The target is a resolvase protein from Bacillota, possibly just one domain of it. The site spans a strand running into helical surface, with exposed aromatic side chains bordered by charged ones. The binder is a 112-residue nanobody, numbered sequentially rather than by an antibody scheme.

Target sequence: MSSVKFGYMRVSTFDQNLDRQEQQLKEVGCEQIFYEKITGTKRDRPELNRMLEFLRPGDTVIVTDLTRLSCSTKDLLEITELIATKGAHLQSLKES

Starting nanobody: EVQLVESGGGLVQAGGSLRLSCVASGIDISTSAMAWYRQPPGNERDWVATILRGTTRYADSVKGRFTVSRDNAKNTLYLQMNSLEPEDTATYYCWDNRNFIWGQGTLVTVSS

In silico complex, binder last:
Amino acid sequence: MSSVKFGYMRVSTFDQNLDRQEQQLKEVGCEQIFYEKITGTKRDRPELNRMLEFLRPGDTVIVTDLTRLSCSTKDLLEITELIATKGAHLQSLKES
Amino acid sequence: EVQLVESGGGLVQAGGSLRLSCVASGIDISTSAMAWYRQPPGNERDWVATILRGTTRYADSVKGRFTVSRDNAKNTLYLQMNSLEPEDTATYYCWDNRNFIWGQGTLVTVSS
Repeated sequence: MSSVKFGYMRVSTFDQNLDRQEQQLKEVGCEQIFYEKITGTKRDRPELNRMLEFLRPGDTVIVTDLTRLSCSTKDLLEITELIATKGAHLQSLKES
Repeated sequence: EVQLVESGGGLVQAGGSLRLSCVASGIDISTSAMAWYRQPPGNERDWVATILRGTTRYADSVKGRFTVSRDNAKNTLYLQMNSLEPEDTATYYCWDNRNFIWGQGTLVTVSS
């Protein structure tokens, strides 16, 4: 079966660039896009966790920039390691 | 045009069963991550189930009672709901994670 490119977006009530993030992720070929609404709780990311449950070896997770995954260096490293453990790849459009 | 239309909701007694349908038109859902969400009265929309590449995943609260499936020939997503409880009362929404489209919802009411 073919690998899947998963897009992940994180948005707040103040962020009016949702369509831009979505467009960027679609342009690089993301086939499924999961997004999180920021509600003030920094550790509650049910959509990220759900996306990670579907990862298979060879899949790719794409974000527009790494801050969409986490603002914490420790948390970002943990998420990156989990993605790698599942045999998947992480790509950031800004930091590539 | 492009839309997802849910049906099959209604009033059912606790312990009963319903099957929800979500018919897609204007798009092909066969390769999408398709999901069911539900919004209990006065609450946020909660995830129920997802199907992608033949793999299914369920919220803990419905695991073992609900089954998500899809019929690609009919371009239709299903949710079989068994052993319904009053806590399952909600408006149920179909979601296409590839095309970013919600359905309009179908109300399920489970009476005690």

The nanobody's CDR3 lies along target residues E31 to Y35, with CDR1 beside Q32. CDR2 surrounds target F54 and reaches R56 and D59, while the framework meets E47 and R50. All structures and binding effects here are computed predictions, not experimental findings. Substitutions are in the nanobody, and each variant is built on and compared with the working design, the best so far.

## Variant 1: R53K

In CDR2, R53 forms a salt bridge with target D59, hydrogen-bonds to the backbone of S2 and F54, and rests against V4 and the like-charged R56. With R53K, predicted binding suffers badly, and no reliable complex emerges. Lysine keeps the charge, but probably cannot reproduce the several hydrogen bonds of arginine's guanidinium group.

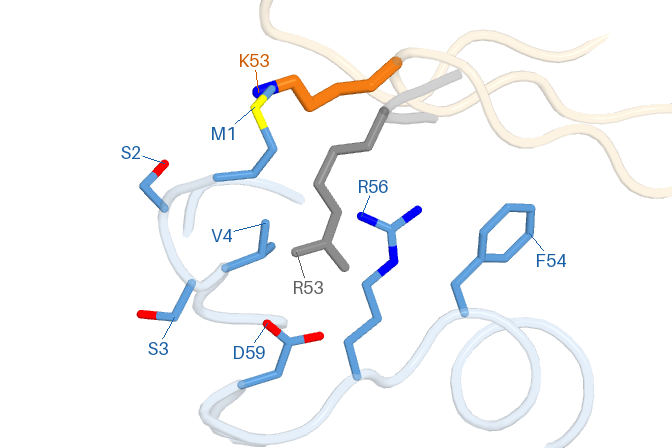
R53K overlaid on the earlier pose near target S2, F54 and D59, with the old side chain gray, the new one orange and target residues blue. Throughout, dashed lines are the polar contacts of just the one model drawn; a bond that most other predictions lack is treated as absent in the text.

## Variant 2: T31S/L52E

T31 in CDR1 makes a backbone hydrogen bond with target Q32, and L52 in CDR2 sits against F6, Q32 and F54. The variant's affinity is estimated to be far below the working design's. Its placement is uncertain. A carboxylate between two aromatic rings is the likelier problem, though T31S is not tested separately.

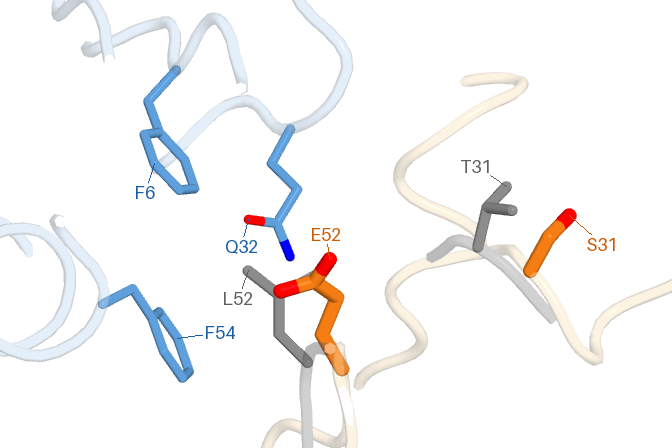
T31S/L52E with target F6, Q32 and F54.

## Variant 3: R53Y/F100Y

R53 holds the network around target D59, while F100 in CDR3 contacts M9, E22, I33 and Y35. Modelling places the pair far below the working design, without a dependable pose. Tyrosine cannot form the salt bridge, which may be explanation enough.

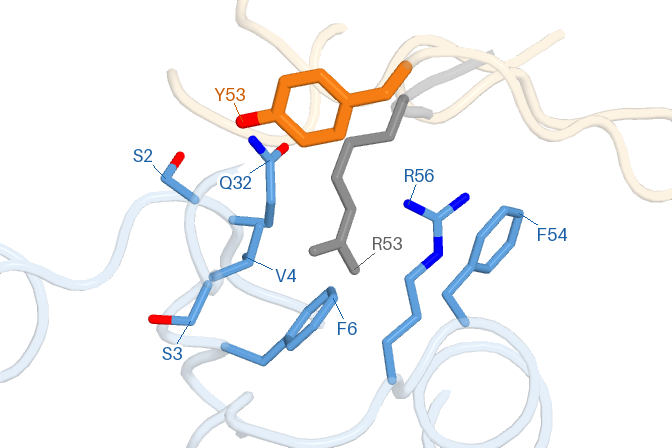
R53Y overlaid on the earlier pose near target V4, F54 and R56.

## Variant 4: A33N/N97V

A33 in CDR1 touches target Q32 and shares a backbone hydrogen bond with it. N97 in CDR3 hydrogen-bonds to the I33 backbone and leans on F34. This variant is expected to bind much worse. No convincing complex is found; either change could disturb the close approach to the target strand.

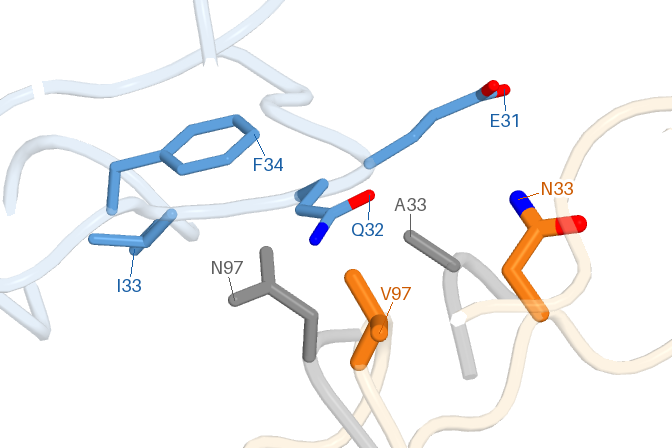
A33N/N97V with target Q32, I33 and F34.

## Variant 5: S32M/R98Y

S32 in CDR1 only grazes target Q32, and R98 in CDR3 rests on E31. Checked in silico, the pair looks like an upgrade, and it becomes the working design.

M32 remains peripheral, whereas Y98 lies against K26 and E31 and gains a backbone hydrogen bond with K26. The ring plausibly suits lysine's aliphatic stem better than another positive charge does, though neither substitution is isolated. Elsewhere, nanobody R57 gains packing on E53, while the R53 bond to S2 and the N97 contact with F34 disappear.

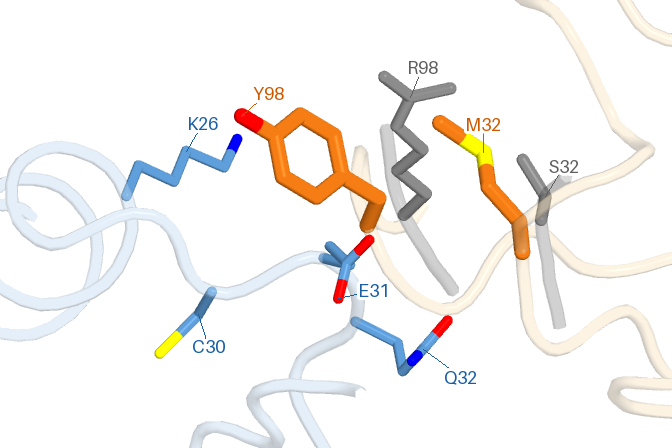
S32M/R98Y with target K26, E31 and Q32.

## Variant 6: L52I/R57K

L52 touches target F6, Q32 and F54. R57, also in CDR2, lies on E53 and F54 and forms a salt bridge with E53. Predicted binding is essentially unaffected, so the working design stays. I52 trades Q32 for F34, K57 keeps only F54, and backbone bonds from A33 and R53 are lost. The E53 salt bridge appears dispensable.

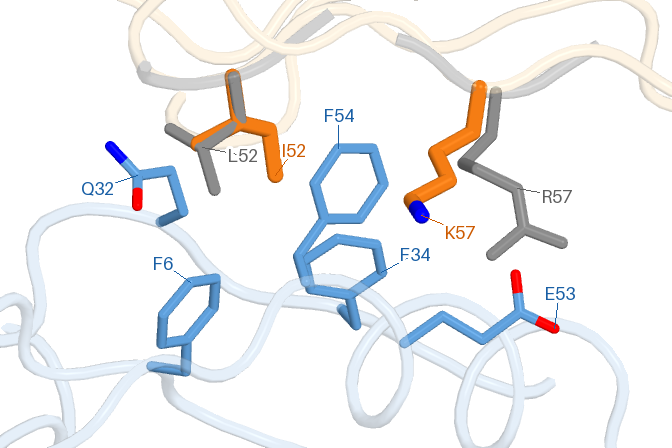
L52I/R57K with target F6, F34, E53 and F54.

## Variant 7: T50S/F100Y

T50 in CDR2 contacts target F54, and F100 sits among M9, E22, I33 and Y35. Affinity is estimated to be lower than the working design's. Both positions keep their partners, Y100 adds a hydrogen bond to the I33 backbone, and N97 regains F34. These contacts do not explain the drop.

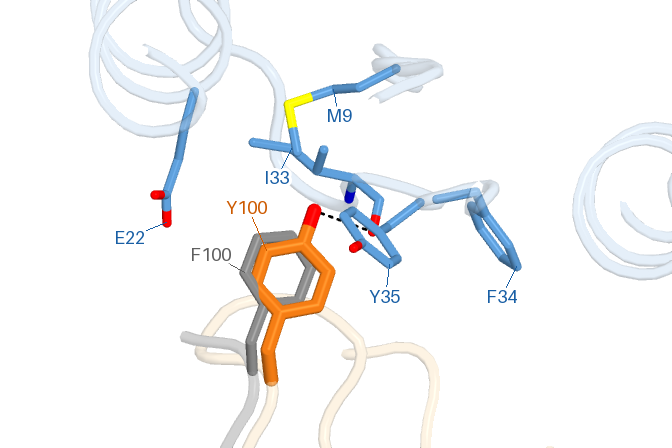
F100Y with target M9, E22, I33 and Y35.

## Variant 8: N97F/F100L

N97 bonds to the target I33 backbone through both its main chain and its side chain, and F100 spans M9 to Y35. The prediction ranks this pair above the working design, and both substitutions are carried forward.

F97 keeps the main-chain bond and packs against Q32 and F34, while the smaller L100 retains E22 and I33. Covering F34 may outweigh the lost polar bond, but the credit is shared. R53 regains its bond to S2; L52 loses packing on Q32, and R57 on E53.

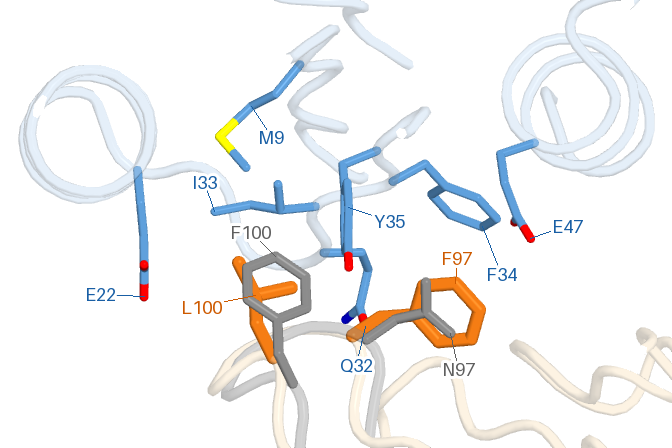
N97F/F100L with target E22, Q32, I33 and F34.

## Variant 9: R57L

R57 still has its salt bridge with target E53 and touches F54. The leucine variant is predicted to bind better and becomes the working design. L57 fits against R50, E53 and F54, although T55 loses its hydrogen bond to R56. Nonpolar contact with the ring and the stems of the charged residues seems worth more than an exposed ion pair.

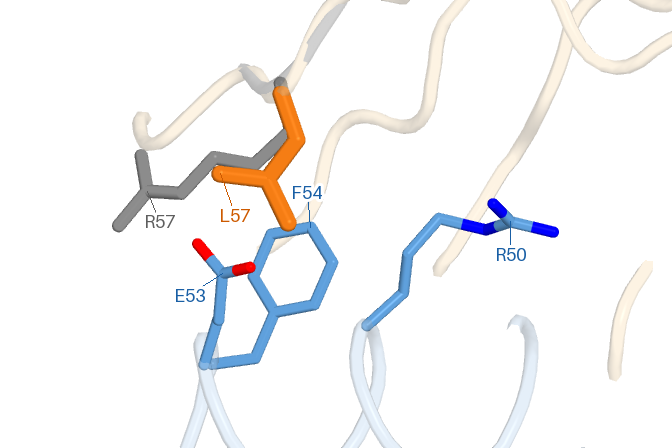
R57L with target R50, E53 and F54.

## Variant 10: F97W/L100V

F97 pairs with the target I33 backbone and covers F34; L100 touches E22 and I33. In silico, this looks like a large downgrade. W97 reaches F34 and E47 but loses the backbone bond, and V100 contacts only Y35. T31 gains a bond to Q32, while L57 leaves R50. The size changes may pull CDR3 away from the strand.

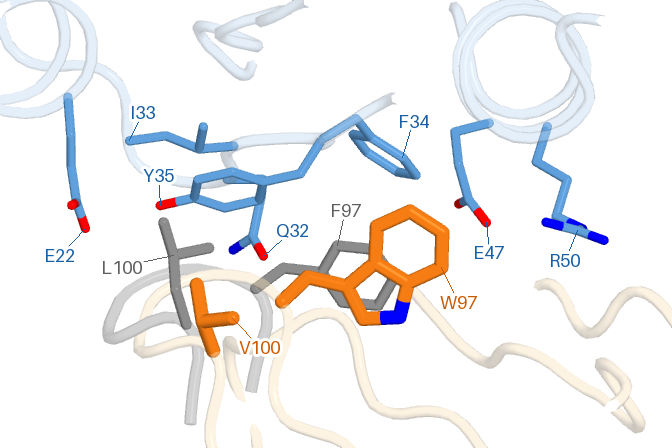
F97W/L100V with target I33, F34, Y35 and E47.

## Variant 11: M32N/R53T

M32 just brushes target Q32, while R53 engages S2, V4, F54, R56 and D59. Predicted binding deteriorates sharply, leaving no trustworthy pose. Threonine is short and neutral, so losing the arginine network is the likelier cause.

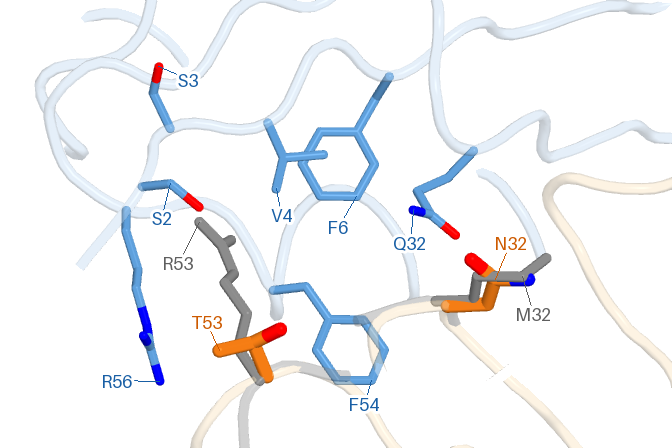
M32N/R53T overlaid on the earlier pose near target Q32, F54 and R56.

## Variant 12: A33L/L52T

A33 lies close against target Q32, and L52 against F6 and F54. Estimated affinity is much lower than the working design's, and the binding position is unresolved. Leucine may crowd Q32, or threonine may offer the rings too little nonpolar surface.

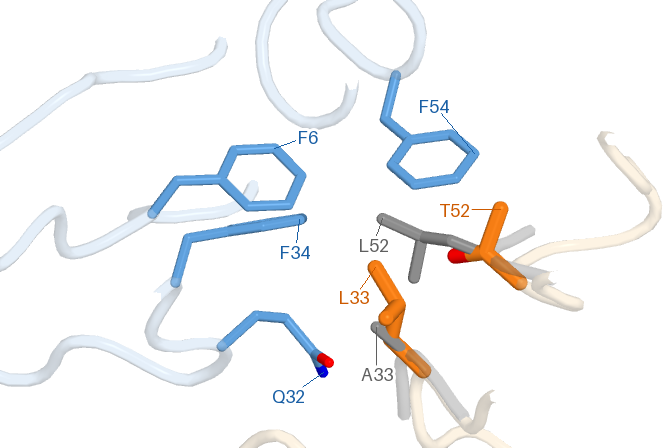
A33L/L52T with target F6, Q32 and F54.

## Variant 13: T50L

T50 contacts only target F54. Modelling puts T50L below the working design. L50 adds F34 and R50, and T55 recovers its bond to R56, so lost contacts are not the explanation. Leucine may fit this space less comfortably than threonine.

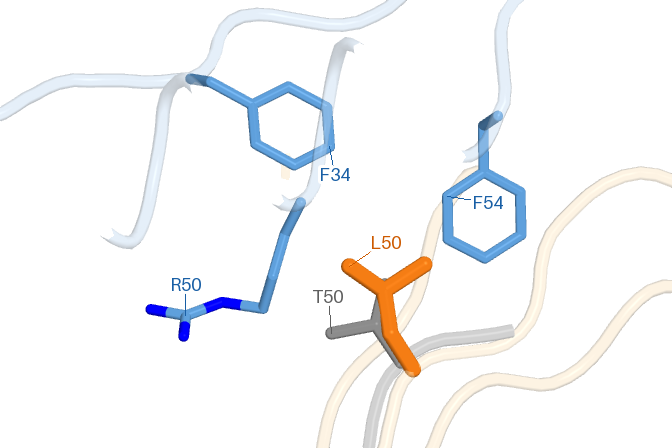
T50L with target F34, R50 and F54.

## Variant 14: R53W/L57Y

R53 bridges to target D59, and L57 lies across R50, E53 and F54. The variant is expected to bind far worse, and no credible complex results. Tryptophan cannot replace arginine's charge and hydrogen bonds, which obscures any effect of L57Y.

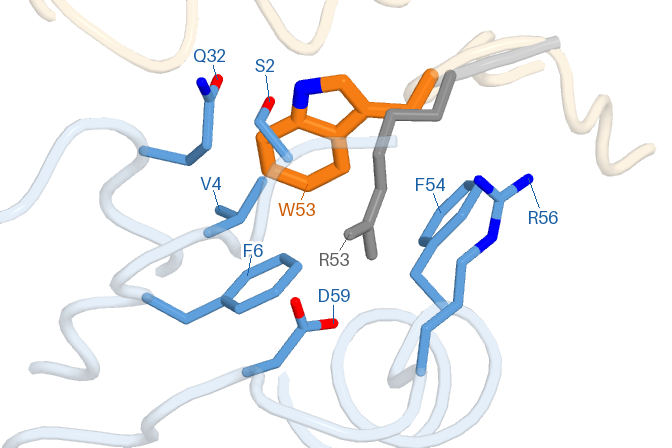
R53W overlaid on the earlier pose near target F54, R56 and D59.

## Variant 15: R53L/T55G

R53 ties together target S2, F54 and D59, and nearby T55 rests on F54. Checked computationally, the pair looks like a major downgrade, with no settled pose. Leucine removes the polar side-chain bonds, and glycine may also loosen CDR2.

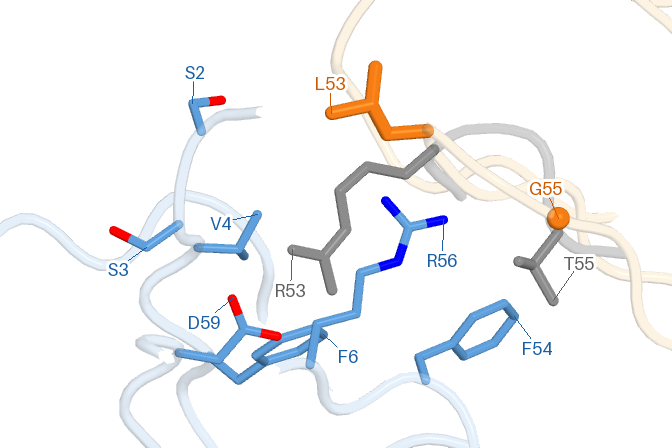
R53L/T55G overlaid on the earlier pose near target F54, R56 and D59.

## Variant 16: T50V/T55Y

Both threonines touch target F54. With this pair, predicted binding suffers heavily. Both replacements keep F54 and V50 adds R50, but nanobody R53 loses its packing and backbone bond with R56. The bulky tyrosine may displace the loop, though valine's part is unknown.

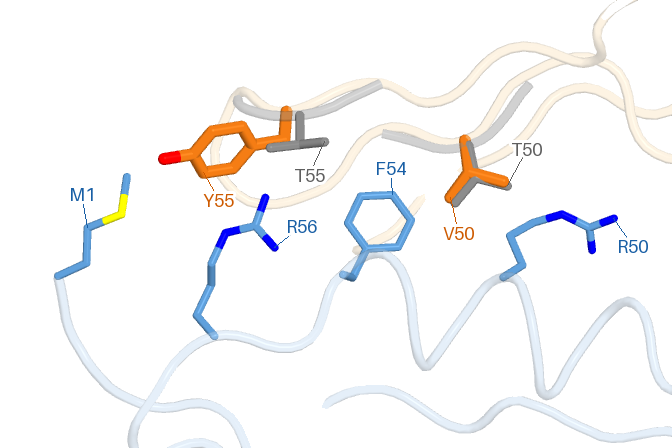
T50V/T55Y with target R50, F54 and R56.

## Variant 17: I51N/Y98F

I51 in CDR2 has only marginal contact with target F54, while Y98 lies on K26 and E31. Affinity is estimated to be close to the working design's, and the pair is not kept. N51 stays marginal and F98 preserves the tyrosine's contacts, suggesting that the hydroxyl matters little.

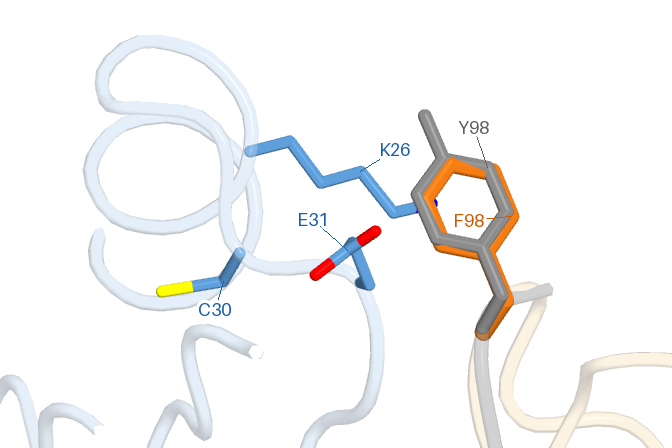
Y98F with target K26, C30 and E31.

## Variant 18: M32V/L57I

M32 skims target Q32, and L57 covers R50, E53 and F54. The prediction places this variant level with the working design, which is retained. V32 only grazes E31 and Q32, and I57 keeps leucine's partners, so either branched side chain seems to serve at 57.

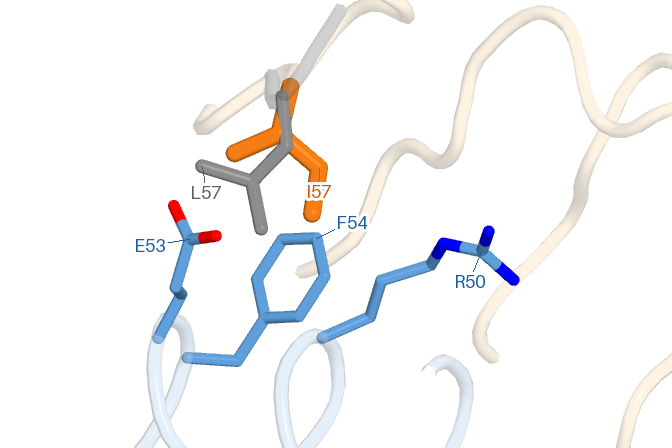
L57I with target R50, E53 and F54.

## The best design

Variant 9 is best overall, carrying S32M/R57L/N97F/R98Y/F100L. It is predicted to bind far better than the start, with a confidently modelled interface.

Final nanobody: EVQLVESGGGLVQAGGSLRLSCVASGIDISTMAMAWYRQPPGNERDWVATILRGTTLYADSVKGRFTVSRDNAKNTLYLQMNSLEPEDTATYYCWDFYNLIWGQGTLVTVSS

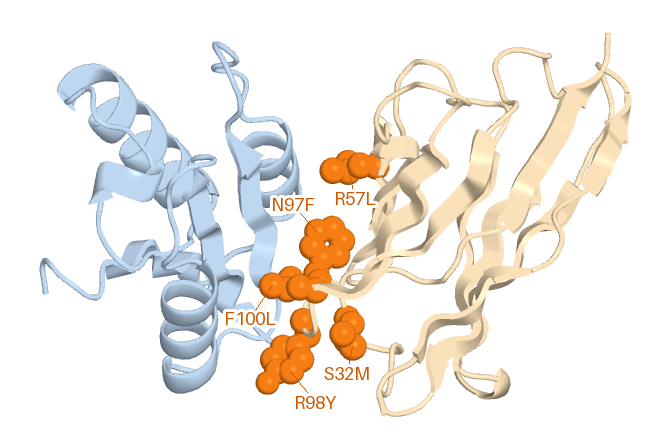
The final complex, with the target pale blue, the nanobody pale orange and side chains that differ from the start as orange spheres.

## What the target wants

The predictions favor arginine at nanobody position 53, facing target D59 and the backbone of S2 and F54. Every variant replacing it loses a reliable pose, even lysine alone. Around target F54, they favor leucine or isoleucine at 52 and 57, and threonine at 50 and 55.

Along the target strand, they favor alanine at 33 and phenylalanine at 97, keeping the backbone bond to I33, with an aromatic ring at 98 against K26 and leucine at 100. Nanobody Y37, W47 and W95 contact target E47, R50 and Y35 respectively, but are never varied. Positions 32 and 51 appear tolerant.

The predictions disfavor leucine at 50 and, on evidence from paired substitutions only, polar residues at 52, extra bulk at 33 or 55, and F97W/L100V. Added contacts alone do not ensure better predicted binding.